Client: The target is a DUF982 domain-containing protein from Achromobacter: MRSIPHADAIAFRGQLASFEFPSTARDARQAARTWFEAAPDMSPAQYRDQLFIEHCKGKADSPLERRIRRDAFKQAFALAMGHIVVEEARLHALPA

The starting nanobody, numbered sequentially along its chain, is: EVQLVESGGGLVQAGGSLRLSCVASGITFEDSAFAWYRQPPGNERDWVATIMDDFTDEADSVKGRFTVSRDNAKNTLYLQMNSLEPEDTATYYCWDFNNRIWGQGTLVTVSS

This is the structural model for those sequences.
Amino acid sequence: MRSIPHADAIAFRGQLASFEFPSTARDARQAARTWFEAAPDMSPAQYRDQLFIEHCKGKADSPLERRIRRDAFKQAFALAMGHIVVEEARLHALPA
Amino acid sequence: EVQLVESGGGLVQAGGSLRLSCVASGITFEDSAFAWYRQPPGNERDWVATIMDDFTDEADSVKGRFTVSRDNAKNTLYLQMNSLEPEDTATYYCWDFNNRIWGQGTLVTVSS
Repeated sequence: MRSIPHADAIAFRGQLASFEFPSTARDARQAARTWFEAAPDMSPAQYRDQLFIEHCKGKADSPLERRIRRDAFKQAFALAMGHIVVEEARLHALPA
Repeated sequence: EVQLVESGGGLVQAGGSLRLSCVASGITFEDSAFAWYRQPPGNERDWVATIMDDFTDEADSVKGRFTVSRDNAKNTLYLQMNSLEPEDTATYYCWDFNNRIWGQGTLVTVSS
């Protein structure tokens, strides 16, 4: 019996990364900045999920494509949030 | 009054493990998003990991070694740090995105 416990999962994730959606990542990054700058009356996760629904309007995704797009949106949003905080910290460390 | 308190830092040998905790008070913990950052000696603060709802992500430099998680019943954020390297030496801070506050930090020193 052949067992490839982690190699298949890594190769599968590599294949999913090759289906990246540049416009999806771009819209996610913009959504993160808008939340951060405007501080809407929503949690970051609620805002992210609302903007993902708007991003997907008009797209004829298969169930697999929609899962990949959702993961890409969540990843790009979270990464952008992390970078925005570092950027803000640097700005506040340089008083006027 | 909102407060974040990190703990669990210390001195550890390379290859070792540590689990950091960040206890939040004065907030609705499950509604907030959190992150870990670290500041190596003499350097700027860098992003380490984010948890937002059940979604998590880690910086490439720690992916596969560090795992962020949370326990909403205990209002506690965790960072499990495995396979530690001397380059992981830093003060580790937790961050609350909703309230935009930092904890005081906990020092992790990894010796070779």

Where does it sit?

Consultant: On a mostly helical face. Its CDR3 meets target Trp35, Phe36, Met81 and Val85, its CDR2 lies along target Lys74 to Ala78, and its framework reaches target Gly82 and Arg90. Every structure and outcome here is computed, with no experimental support.

Client: Binder Phe97, in CDR3, packs against target Trp35, Met81 and Val85. Would F97N hurt binding?

Consultant: Yes, predicted binding suffers badly, and no reliable pose emerges. A small polar amide probably cannot cover this hydrophobic patch.

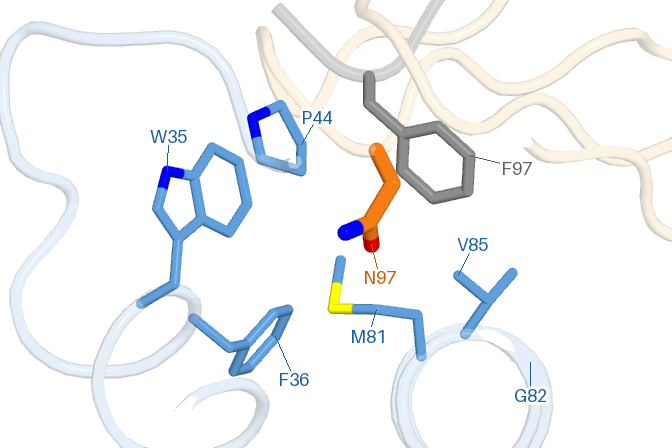
F97N (old side chain gray, new orange) near target Trp35, Met81 and Val85 (blue). Throughout, dashed lines are the polar contacts of just the one model drawn; some don't hold up in repeat predictions, and the text doesn't count them.

Client: Take T50R, F55L and N98G together. Thr50 grazes target Ala78, Phe55 lies on target Lys74, Gln75 and Ala78, and Asn98 on target Pro44. Stronger or weaker?

Consultant: Much weaker, by prediction. The pose is uncertain, and no single mutation can be blamed.

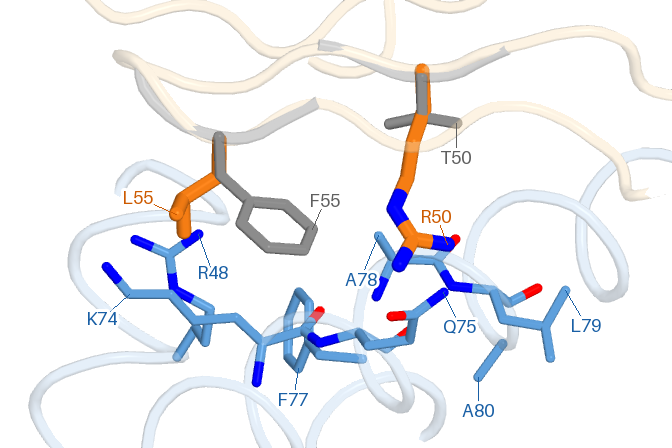
F55L and T50R, overlaid on the earlier pose, near target Lys74, Gln75 and Ala78.

Client: True or false: F97L, replacing the ring on target Trp35, Met81 and Val85, strengthens binding.

Consultant: False; predicted binding falls sharply, with no dependable pose. Leucine is hydrophobic too, so ring size or flatness seems to matter.

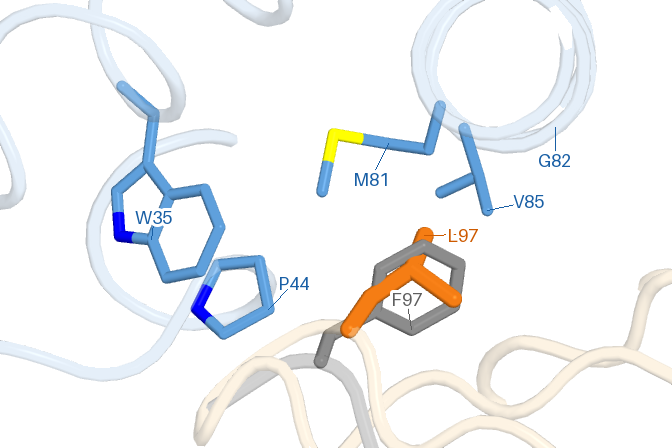
F97L beside target Trp35, Met81 and Val85.

Client: Would binding suffer with F97M at that same patch?

Consultant: Yes, it is predicted to weaken. Met97 keeps only target Met81, and although binder Trp102 gains target Leu94, other packing is lost. A flexible chain apparently replaces the ring only partly.

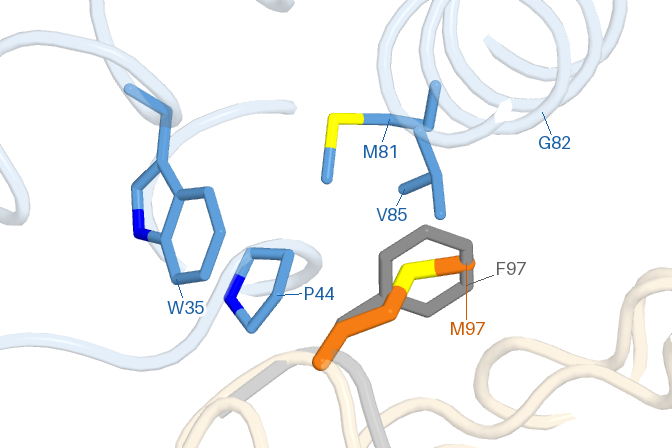
F97M beside target Trp35, Met81 and Val85.

Client: Phe55, in CDR2, rests on target Lys74, Gln75 and Ala78. Is F55R stronger or weaker?

Consultant: Stronger in the model, so it becomes the incumbent. Arg55 still packs against Lys74 and Gln75 and adds a salt bridge to target Asp71. This exposed, polar stretch probably suits a polar side chain.

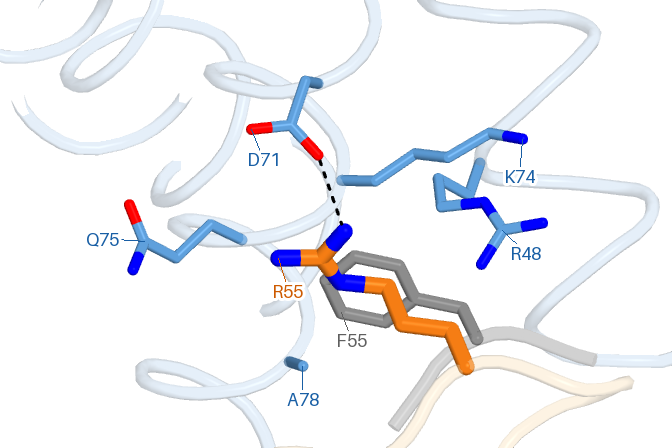
F55R with target Asp71, Lys74 and Gln75.

Client: Asn98, in CDR3, touches target Pro44. True or false: N98Y strengthens binding.

Consultant: False; computed binding is far weaker, without a convincing pose. There may be too little room for a ring.

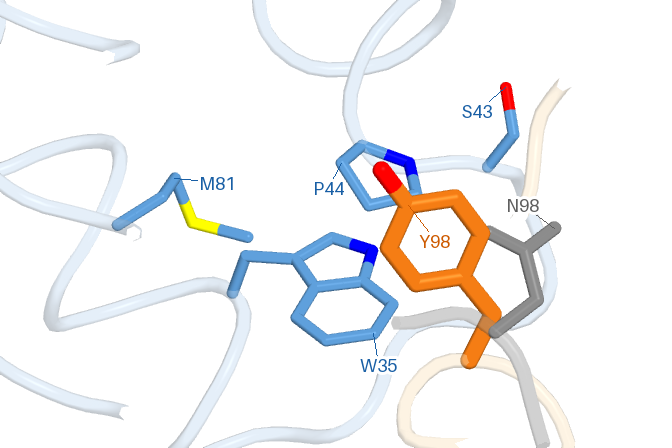
N98Y near target Trp35 and Pro44.

Client: In the incumbent, CDR2's Asp57 packs against target Ala78. Would D57N hurt?

Consultant: Yes, binding is expected to suffer. Asn57 keeps Ala78 and hydrogen-bonds to target Gln75, but binder Arg55 loses its Gln75 packing and sits near the like-charged target Lys74. That disturbance may outweigh the new bond.

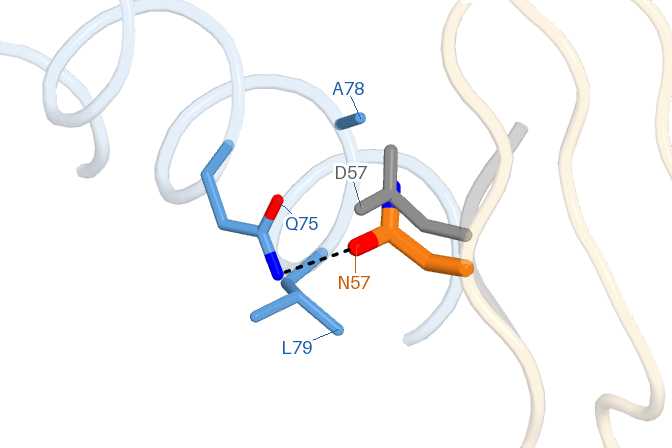
D57N with target Gln75, Ala78 and Leu79.

Client: And D57V, at the same contact with target Ala78: stronger or weaker?

Consultant: Predicted stronger, making it the new incumbent. Val57 packs against both Ala78 and target Leu79, while binder Arg55 gains a hydrogen bond to target Gln75. Valine likely matches those nonpolar neighbours better than Asp or Asn does.

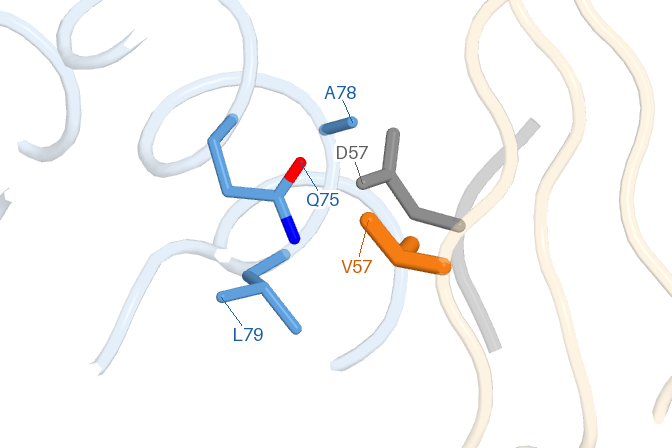
D57V with target Gln75, Ala78 and Leu79.

Client: Thr56 brushes target Gln75, Phe97 covers the hydrophobic patch, and Arg100 packs on target Phe36 and hydrogen-bonds to its backbone. True or false: T56V, F97P and R100K together strengthen binding.

Consultant: False; predicted binding drops steeply and the pose is unresolved. Losing the ring at 97 is a plausible cause, though this round cannot isolate it.

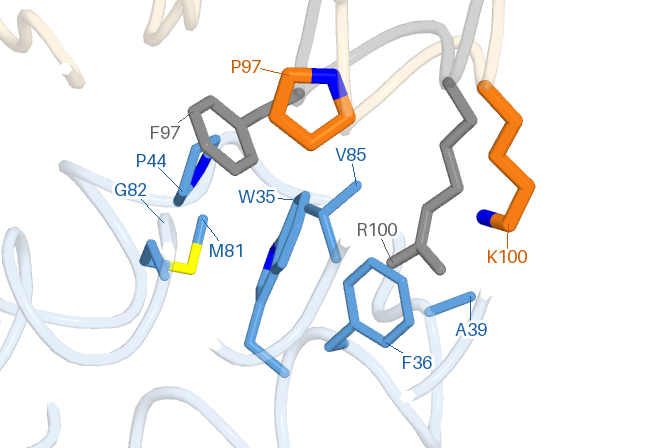
F97P and R100K, overlaid on the earlier pose, near target Trp35, Phe36 and Met81.

Client: Would R100W alone, replacing that CDR3 arginine at target Phe36, hurt binding?

Consultant: Yes, severely, in the prediction. Trp100 packs against Phe36 and target Ala39 but loses the backbone hydrogen bond, which extra packing apparently cannot replace.

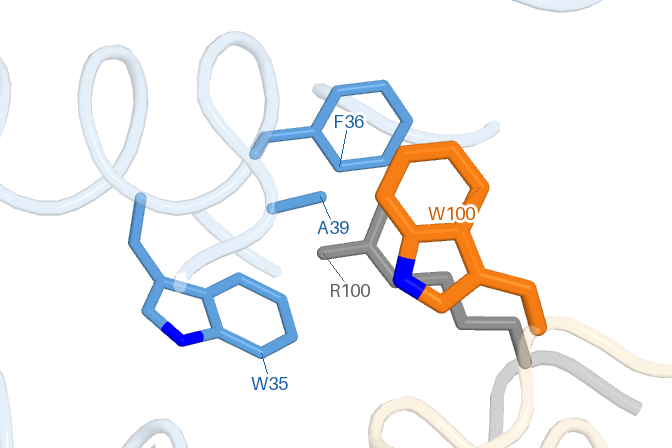
R100W with target Phe36 and Ala39.

Client: Now D31Y, D53W and F97V. Asp31, in CDR1, skims target Ser43, Asp53 forms a salt bridge with target Arg48, and Phe97 sits on its patch. Stronger or weaker?

Consultant: Far weaker as modelled, with no trustworthy pose. Removing the ring at 97 could explain it, but the two bulky additions may contribute.

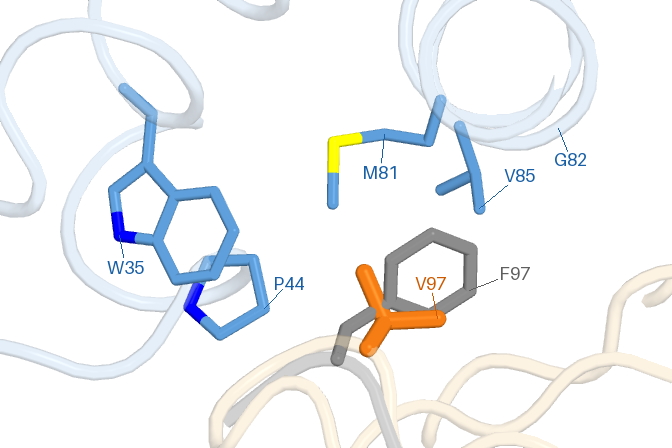
F97V, overlaid on the earlier pose, near target Trp35, Met81 and Val85.

Client: Val57 contacts target Ala78 and Leu79, Phe97 the patch, and Arg100 target Phe36. True or false: V57Q, F97Y and R100K together strengthen binding.

Consultant: False; the prediction is much weaker. Tyr97 keeps the packing and adds hydrogen bonds to the target backbone at Met81 and Gly82, and Lys100 keeps both Phe36 contacts. But Gln57 loses Ala78, binder Arg55 loses its bond to target Gln75, and binder Tyr37 stops packing on Gly82. Those losses may matter, but the blame cannot be assigned.

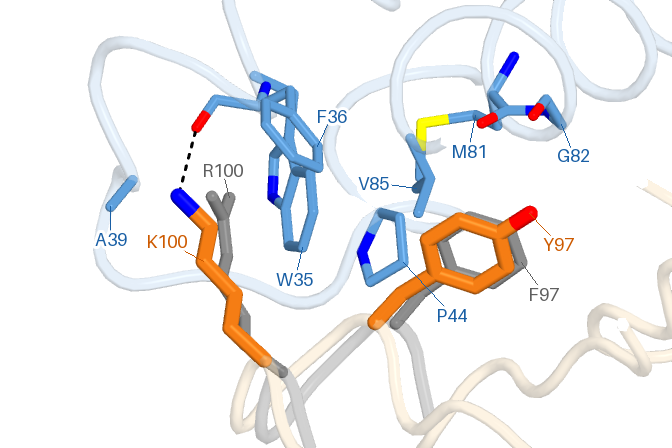
F97Y and R100K with target Phe36, Met81 and Gly82.

Client: Asp53 pairs with target Arg48, Phe97 covers the patch, and Asn99 has no lasting target contact. Would D53E, F97Y and N99H together hurt?

Consultant: No, predicted binding improves, and all three join the incumbent. Tyr97 packs against target Trp35, Phe36, Met81 and Val85, again bonding to the Met81 and Gly82 backbone. Glu53 only grazes the target, binder Asp54 takes over the Arg48 salt bridge, and His99 makes no stable contact. Binder Asn98 shifts from target Pro44 to Trp35. Tyrosine's hydroxyl is an appealing explanation, but its effect is not isolated.

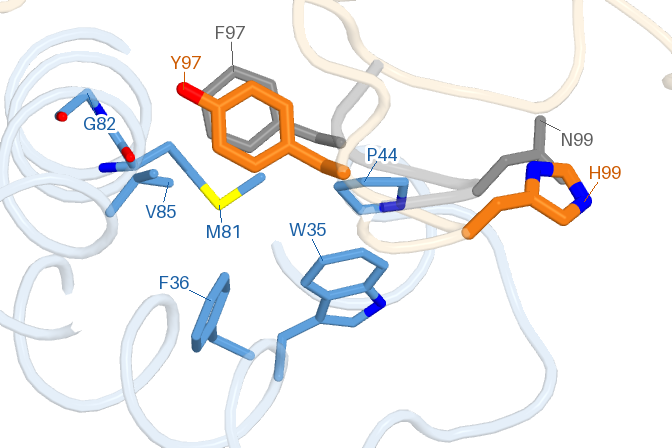
F97Y and N99H near target Trp35, Phe36, Met81 and Gly82.

Client: Arg100 still packs and hydrogen-bonds at target Phe36. Is R100Y stronger or weaker?

Consultant: Much weaker by prediction, with no settled pose. Both aromatics fare poorly here, suggesting a need for a long, flexible hydrogen-bond donor.

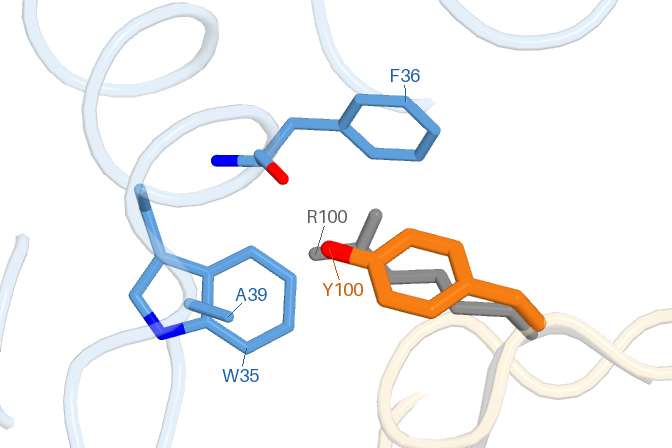
R100Y, overlaid on the earlier pose, near target Phe36 and Ala39.

Client: Arg55 pairs with target Asp71, packs on target Lys74 and Gln75, and hydrogen-bonds to Gln75. True or false: R55N strengthens binding.

Consultant: False; predicted binding is essentially unchanged, so Arg55 stays. Asn55 hydrogen-bonds to target Arg48, Gln75 and the Lys74 backbone. The salt bridge seems dispensable when other polar contacts replace it.

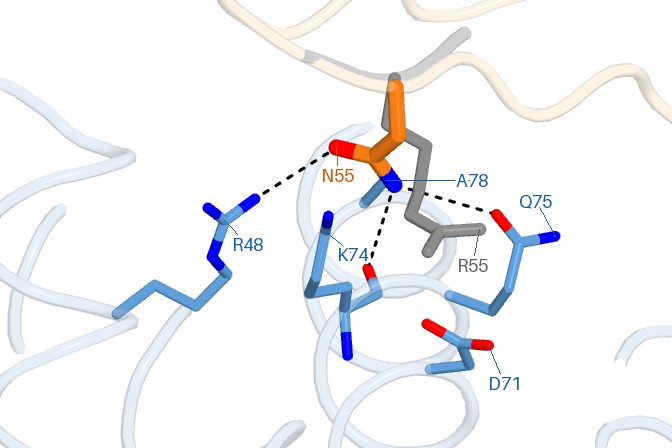
R55N with target Arg48, Asp71, Lys74 and Gln75.

Client: Glu53 brushes target Ser43 and Ala45, Asp54 pairs with target Arg48 and Lys74, and Tyr97 packs and bonds at the patch. Would E53T, D54L and Y97S together hurt?

Consultant: Yes, heavily, the model predicts, and it finds no credible pose. Losing either the ring or the salt bridges could be responsible.

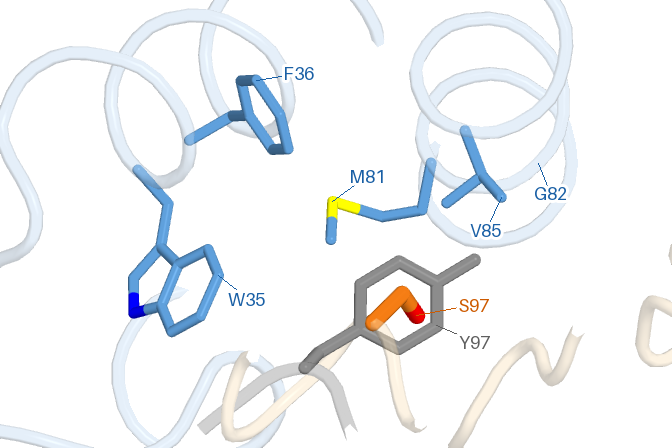
Y97S near target Trp35, Phe36, Met81 and Val85.

Client: Which design comes out best?

Consultant: The one carrying D53E, F55R, D57V, F97Y and N99H, with a confidently modelled interface and predicted binding far better than the start: EVQLVESGGGLVQAGGSLRLSCVASGITFEDSAFAWYRQPPGNERDWVATIMEDRTVEADSVKGRFTVSRDNAKNTLYLQMNSLEPEDTATYYCWDYNHRIWGQGTLVTVSS

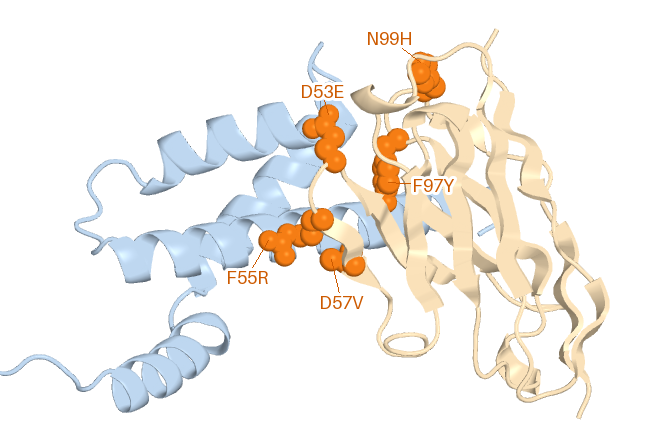
The final complex, target pale blue and binder pale orange, with changed side chains as orange spheres.

Client: So what does this target want?

Consultant: The predictions favor Phe or Tyr at binder position 97, over target Trp35, Met81 and Val85, and Arg at 100, holding the target's Phe36 backbone. In CDR2 they favor polar Arg or Asn at 55 and nonpolar Val at 57, against target Ala78 and Leu79.

The best model also pairs binder Asp54 with target Arg48 and Lys74, and binder Glu44 with target Arg90, while binder Tyr37, Trp47, Met52, Trp95 and Trp102 supply packing. None of these is varied alone, so their importance is less certain. The predictions argue against non-aromatic residues at 97, Asn at 57, Tyr at 98, and Trp or Tyr at 100.